Student: The target is F420H(2)-dependent quinone reductase from Mycobacteriaceae: MSSAVVTPELLLVSTGAKTGRRRTTPLTYFTDGDRAVVVASNYGGSRHPAWYYNVLANPRVTISAGGYTGTFVGHEASGAERDRLWNLAKSFIPSYADYERLAGGRTIPVLTFTETD

The starting minibinder is: MTEKEIEYKKEARNIVRSYFFQILKLIKAQARAAGIDPKDLTTEQHNEGEEVYINIIFEEIKKIREQ

Backbone model:
Amino acid sequence: MSSAVVTPELLLVSTGAKTGRRRTTPLTYFTDGDRAVVVASNYGGSRHPAWYYNVLANPRVTISAGGYTGTFVGHEASGAERDRLWNLAKSFIPSYADYERLAGGRTIPVLTFTETD
Amino acid sequence: MTEKEIEYKKEARNIVRSYFFQILKLIKAQARAAGIDPKDLTTEQHNEGEEVYINIIFEEIKKIREQ
């Protein structure tokens, strides 16, 4: 019997990098301390997903999950921190290793979201 | 811990994870009440605050399963 873990989803509300319009994206997330963590896998696609670019352009976002809504600041993890969080993501969702191969040499970004006051 | 208690603790952690955002708000409120700016909470302090809720849920699971 597979012991697949069902990961929860959040709704990310970001500002379109080109349009300035509100964009709502459902994303699987996991947690690390007080941070929500989301990988920009785009299911192994060769390009980063639009929400990734939106967050880089406008890091202050709204996150909604389970009836909670708050303002968060997104930050792209780098170096050893990115690698640690990526390994953590793969431990929760083993198929992420397949997405890394399918991404065609694209390094899958890992973003953290910390709630702001 | 017994093998059953390890399972109950795992269930409790999964439940707390499902309410991450709500529990984060509670942990920040507790920090403010203790005079700590939530921006200054370390990962360890956050985990300690989270563990309080994990233990409460663990004890409830155990109570229910071992009545």

Tutor: All structures and binding changes here are computed predictions, not lab measurements.

Student: What do the binder swaps F21N and N47M do?

Tutor: They give a predicted loss. F21, on the binder's first helix, nestles among target Y29, A36, I63, A65, Y68 and F72, while N47, on the second, only grazes target G33. The mutant cannot be placed reliably. Polar asparagine probably suits that greasy patch poorly, though the two effects are not separated.

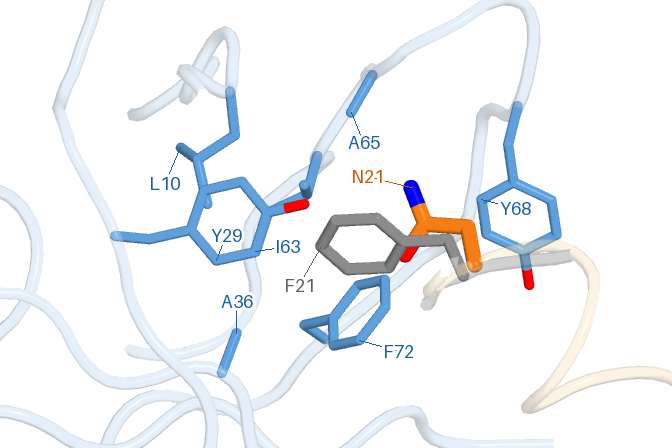
F21N laid onto the earlier pose near target Y29, Y68 and F72, with the old side chain gray, the new one orange and target residues blue. Dashes in these pictures mark polar contacts in a single prediction; only those that persist from model to model count as bonds in the text.

Student: What about F21Y alone?

Tutor: It is predicted to be harmless, with no gain, so the working design keeps F21. Tyrosine still meets target Y68 and F72, but the binder shifts, gaining hydrogen bonds to target Y29, T31 and G66 while losing one to G33 and a salt bridge to E115. These may roughly cancel.

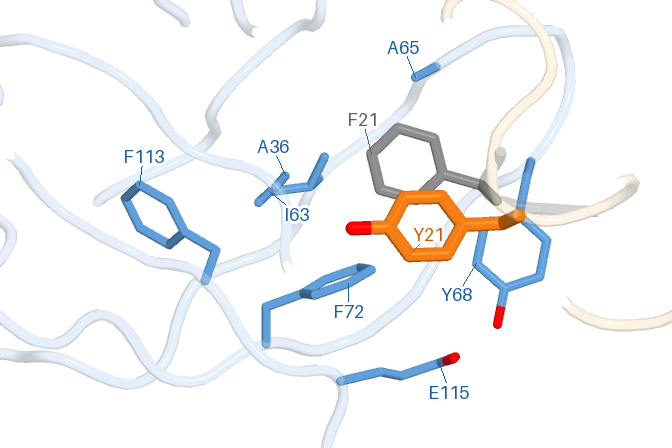
F21Y beside target A36, Y68 and F72.

Student: And K28R with H46P?

Tutor: That pair is expected to hurt. Binder K28 forms a salt bridge with target E115, and H46 lies against the target's G33–D34 loop, hydrogen bonding to its backbone. The mutant's position is uncertain. Arginine keeps the charge, so proline distorting the second helix is the likelier cause.

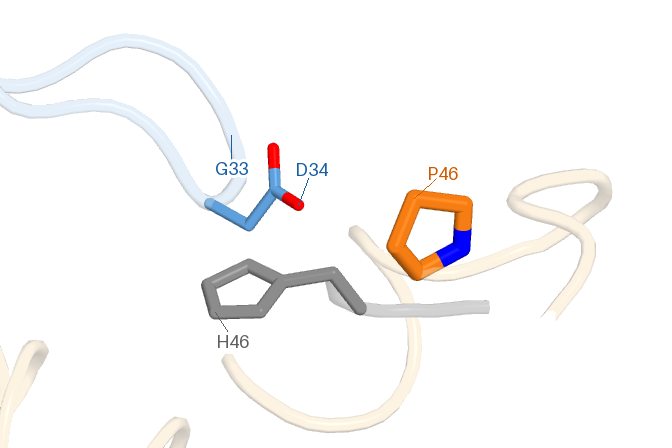
H46P laid onto the earlier pose, by target G33 and D34.

Student: How do F21S and Q22F fare?

Tutor: This mutant is predicted to bind more weakly, and no dependable pose emerges. Serine is too small to cover the patch under binder F21, and phenylalanine cannot make Q22's side-chain hydrogen bond to the target's G66 backbone. Either could matter.

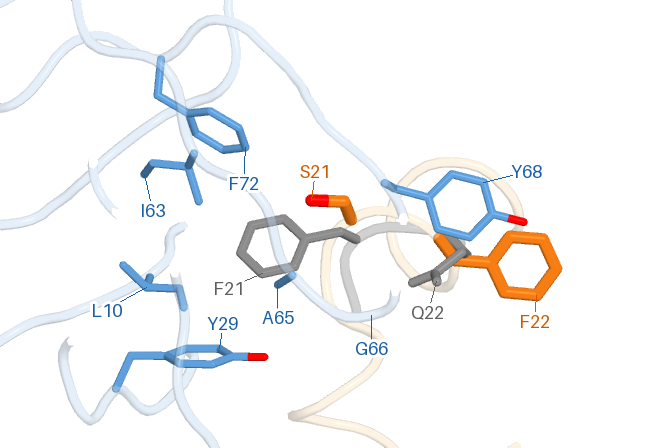
F21S and Q22F near target G66, Y68 and F72.

Student: What happens with F20L and F21Q?

Tutor: They are predicted to be harmful. Binder F20 rests on target T31, D34, R35 and A36, next to F21's patch. The new contacts are unclear, but removing both rings plausibly strips away much of the buried surface.

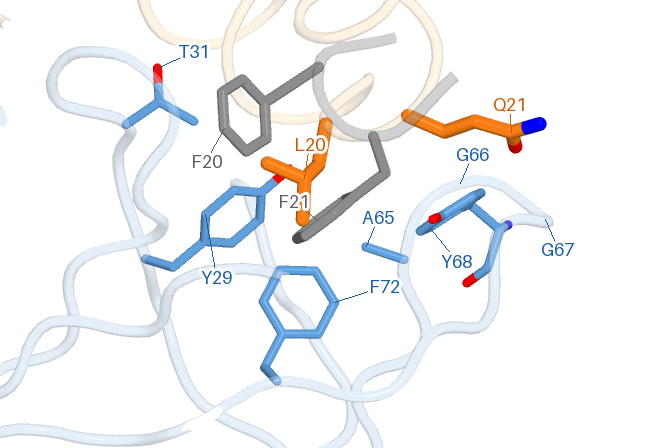
F20L and F21Q near target Y29, T31, Y68 and F72.

Student: What does R17M do?

Tutor: It brings a predicted gain and enters the working design. On the first helix, arginine touches target P8 and F92. Methionine keeps both, adds F30, and hydrogen bonds through its backbone to target Y29. A flexible, uncharged chain seems to suit these nonpolar neighbors, even though binder K28 loses its salt bridge.

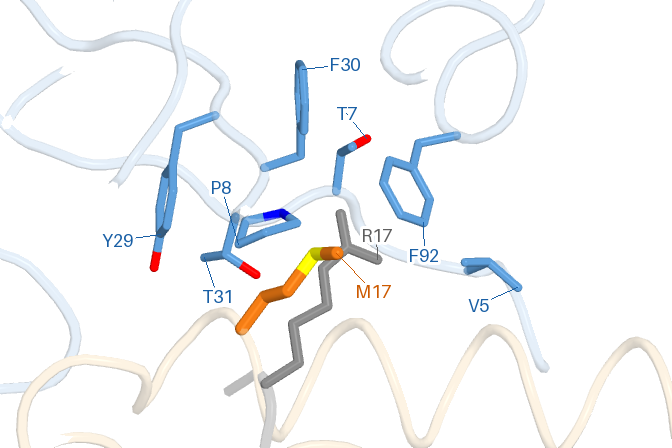
R17M among target P8, Y29, F30 and F92.

Student: How about T43S with R65Y?

Tutor: Together they are expected to hurt. On the second helix, T43 sits against target D32 and G33, whereas serine only brushes G33. Binder R65 skims target S3, and tyrosine there finds no lasting partner. Threonine's lost methyl group may be responsible, but that swap is not isolated.

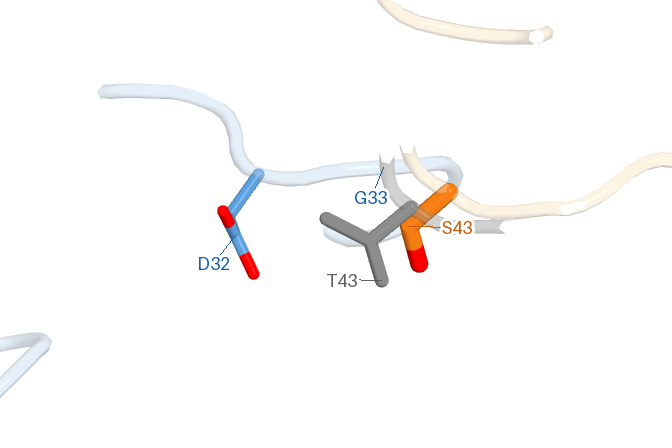
T43S beside target D32 and G33.

Student: And F20Q with Q22L?

Tutor: The predicted loss is large, with no trustworthy placement of the binder. Its F20 ring no longer covers target T31, D34 and R35, and leucine lacks the amide that Q22 offers the target's G66 backbone. Both changes could contribute.

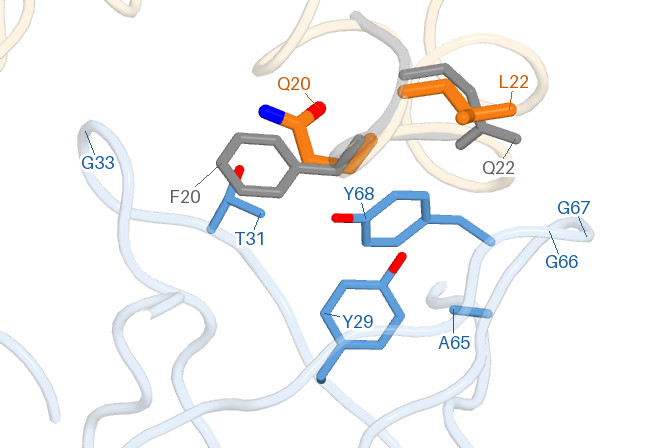
F20Q and Q22L near target T31, G66 and Y68.

Student: What comes of R13W and M17F?

Tutor: The mutant is predicted to bind far more weakly. In the working design, first-helix residues R13 and M17 both lean on target F92. Two bulky rings might crowd that area, but the pose is too uncertain to tell.

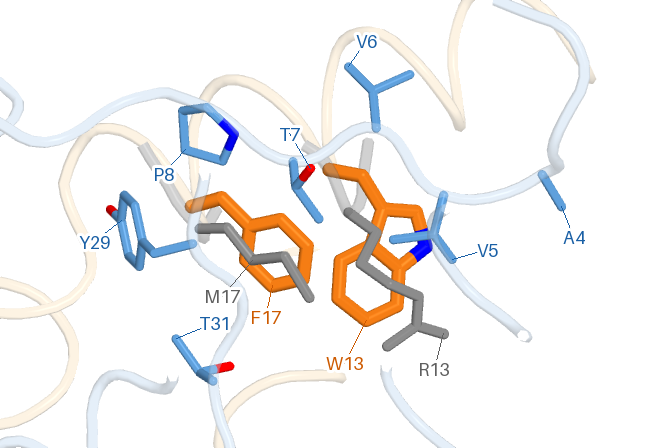
M17F and R13W near target V6, P8 and Y29.

Student: What about F20L by itself?

Tutor: It is predicted to be very harmful, leaving the binder without a convincing pose. Leucine is still hydrophobic, so greasiness alone seems insufficient. The surface at target T31, D34 and R35 probably favors a broad, flat ring.

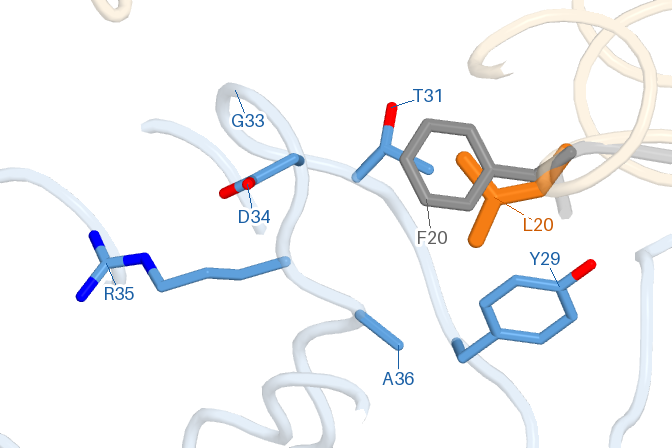
F20L by target T31, D34, R35 and A36.

Student: How do E11L and H46I turn out?

Tutor: They are expected to help, and the working design takes both. First-helix E11 hardly reaches target V5, and leucine makes no stable contact. Binder I46 lies on target G33 and D34, as histidine does. The contacts don't explain the gain, especially as binder F21 loses touch with target A36 and A65.

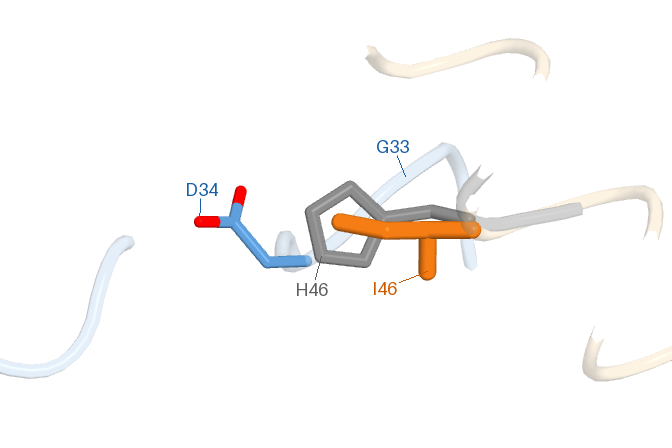
H46I beside target G33 and D34.

Student: And S18V with F21L?

Tutor: That is a predicted loss. First-helix S18 only skims the target, whereas V18 gains a backbone hydrogen bond with target G66. Binder L21 still reaches target Y68 and F72, perhaps less snugly than a ring. The second helix also loses hydrogen bonds, from N47 to target D32 and from E50 to target T31.

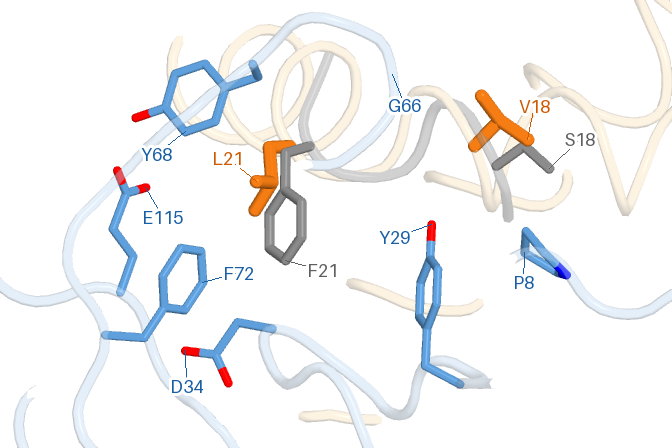
F21L and S18V near target G66, Y68 and F72.

Student: What do M17F and S18Y give?

Tutor: Predicted binding is about unchanged, so neither is kept. Binder F17 retains methionine's partners and adds target T31, and Y18 settles against target P8 and G66, but binder Q22 loses its bond to G66. Phenylalanine can therefore fit at 17, hinting that the earlier loss involves R13W or that particular pairing.

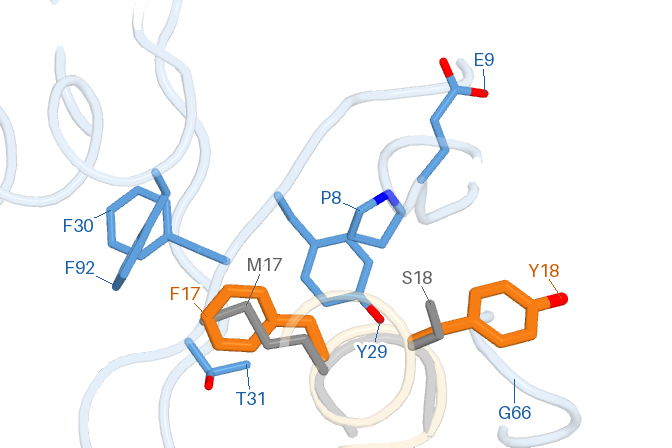
M17F and S18Y among target P8, F30, G66 and F92.

Student: What about L24N?

Tutor: It is expected to hurt. Both side chains reach from the first helix to target D34. Binder K25 gains bonds to target Y68 and E115, but binder N47 and E50 lose theirs to D32 and T31. A larger, less polar side chain may seat the binder better on this loop.

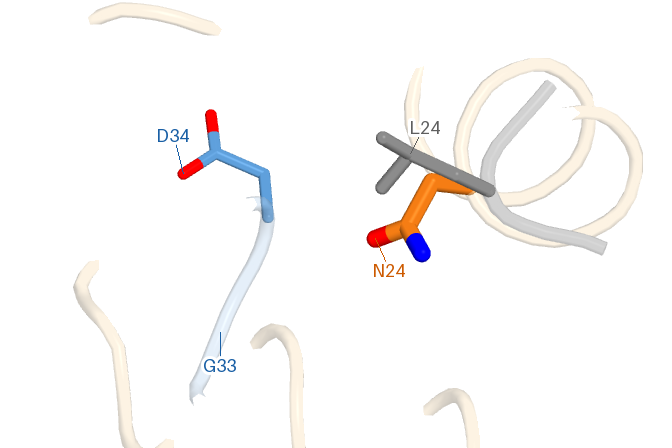
L24N next to target G33 and D34.

Student: And F21P with N47Q?

Tutor: They bring a large predicted loss, with no reliable pose. Proline removes the ring facing target Y68 and F72 and may kink the first helix. Glutamine's extra length could also spoil binder N47's hydrogen bonds to target D32 and G33.

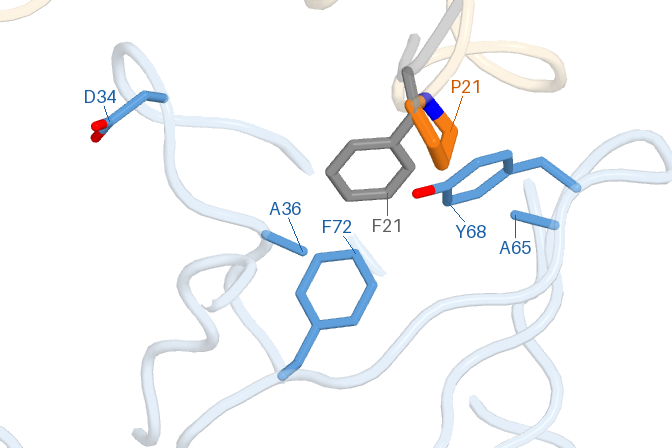
F21P near target A36, Y68 and F72.

Student: How do R13Y and M17Y fare?

Tutor: Much weaker binding is predicted. Binder residue 13 leaves target F92 for M1, and residue 17 trades target P8, F30 and F92 for V6, keeping its backbone bond to Y29. The paired tyrosines apparently fit that nonpolar patch badly. The hydrogen bonds to target D32 and T31 also disappear.

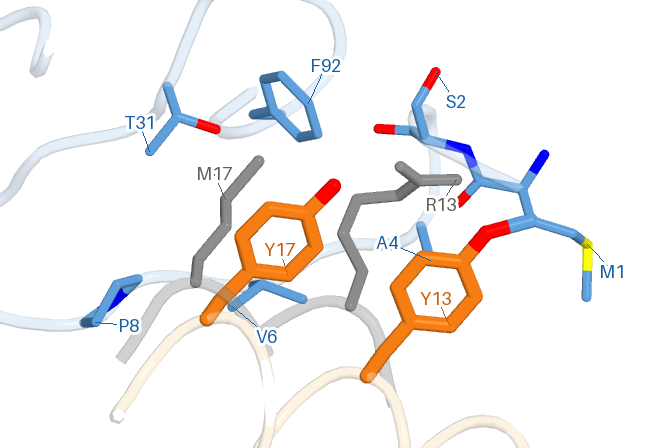
M17Y and R13Y with target M1, V6, P8 and F92.

Student: What if R13Y comes with N14T?

Tutor: That is predicted to be harmful. Binder Y13 touches target V5 and F92, but M17 loses F92. Binder N14 contacts target V6 and P8, while threonine keeps only V6, hydrogen bonding to its backbone. The bonds to target D32 and T31 go again, so the cost may be spread across both helices.

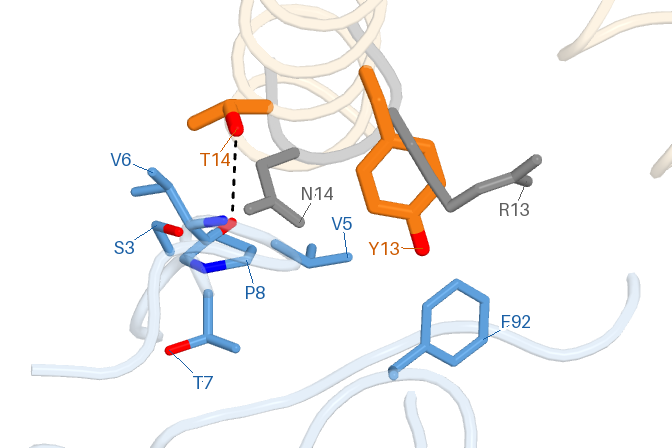
N14T and R13Y near target V5, V6, P8 and F92.

Student: What do I6K and L24Y do?

Tutor: This mutant is predicted to bind more tightly and becomes the working design. Position 6, on the first helix, has no persistent target contact either way. Binder Y24 rests on target D34 as leucine does, perhaps covering it more broadly. Nearby, binder S18 gains a backbone bond to target Y29, F21 regains target A36, and Q22 exchanges its bond to target G66 for contact with Y68. Neither swap can be credited alone.

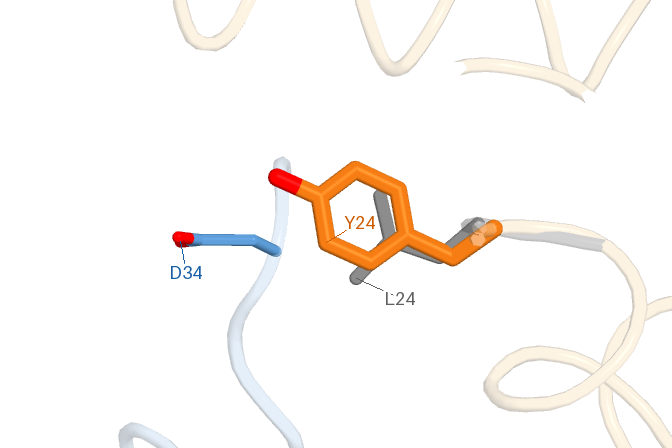
L24Y beside target D34.

Student: And F20Q alone?

Tutor: It is expected to hurt badly. The binder's ring lies over target T31 and D34, and with glutamine no credible pose is found. Since nonpolar leucine also does poorly, the ring's shape and area probably matter.

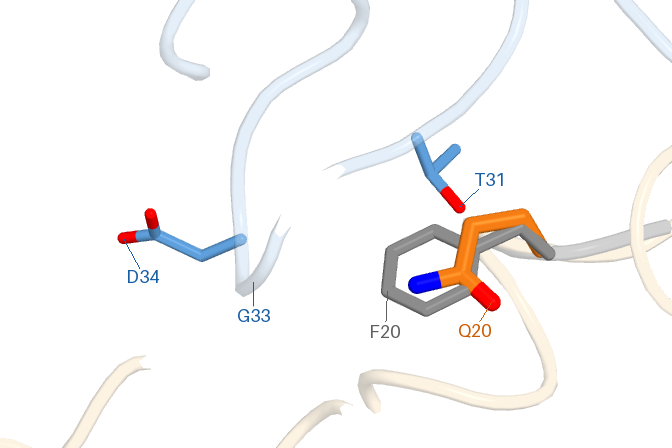
F20Q near target T31, G33 and D34.

Student: Which design comes out best overall?

Tutor: The one carrying I6K, E11L, R17M, L24Y and H46I, a large predicted gain over the start, with moderate confidence in its modelled interface: MTEKEKEYKKLARNIVMSYFFQIYKLIKAQARAAGIDPKDLTTEQINEGEEVYINIIFEEIKKIREQ

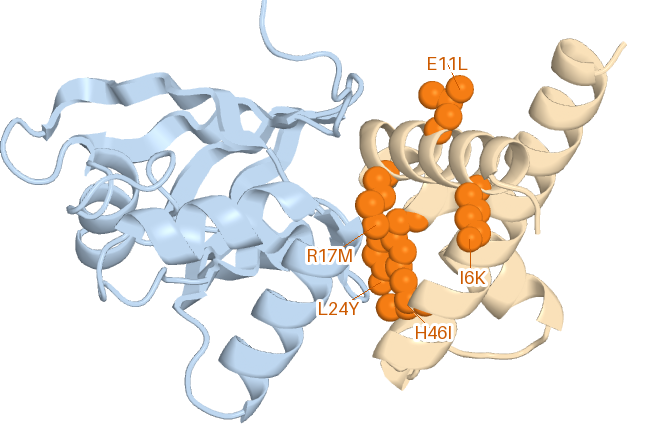
The final complex, with the target pale blue, the binder pale orange and side chains that differ from the start as orange spheres.

Student: So what does this target want from a binder?

Tutor: The predictions favor a first helix built around positions 17, 20 and 21. At 17, methionine suits target P8, F30 and F92, and phenylalanine is tolerated alongside S18Y. Position 20 favors phenylalanine over target T31 and D34, and 21 an aromatic ring, phenylalanine or tyrosine, against target Y68 and F72. At 24, leucine or tyrosine covers target D34, with tyrosine seen only alongside I6K.

On the second helix, the favored design holds the target's T31–D34 stretch through packing by T43 and I46 and hydrogen bonds from N47 and E50, though none of these is tested singly. The predictions argue against losing the ring at 20 or placing asparagine at 24. From paired swaps, they also discourage nonaromatic residues at 21, rings at 13 and prolines in the contacting helices.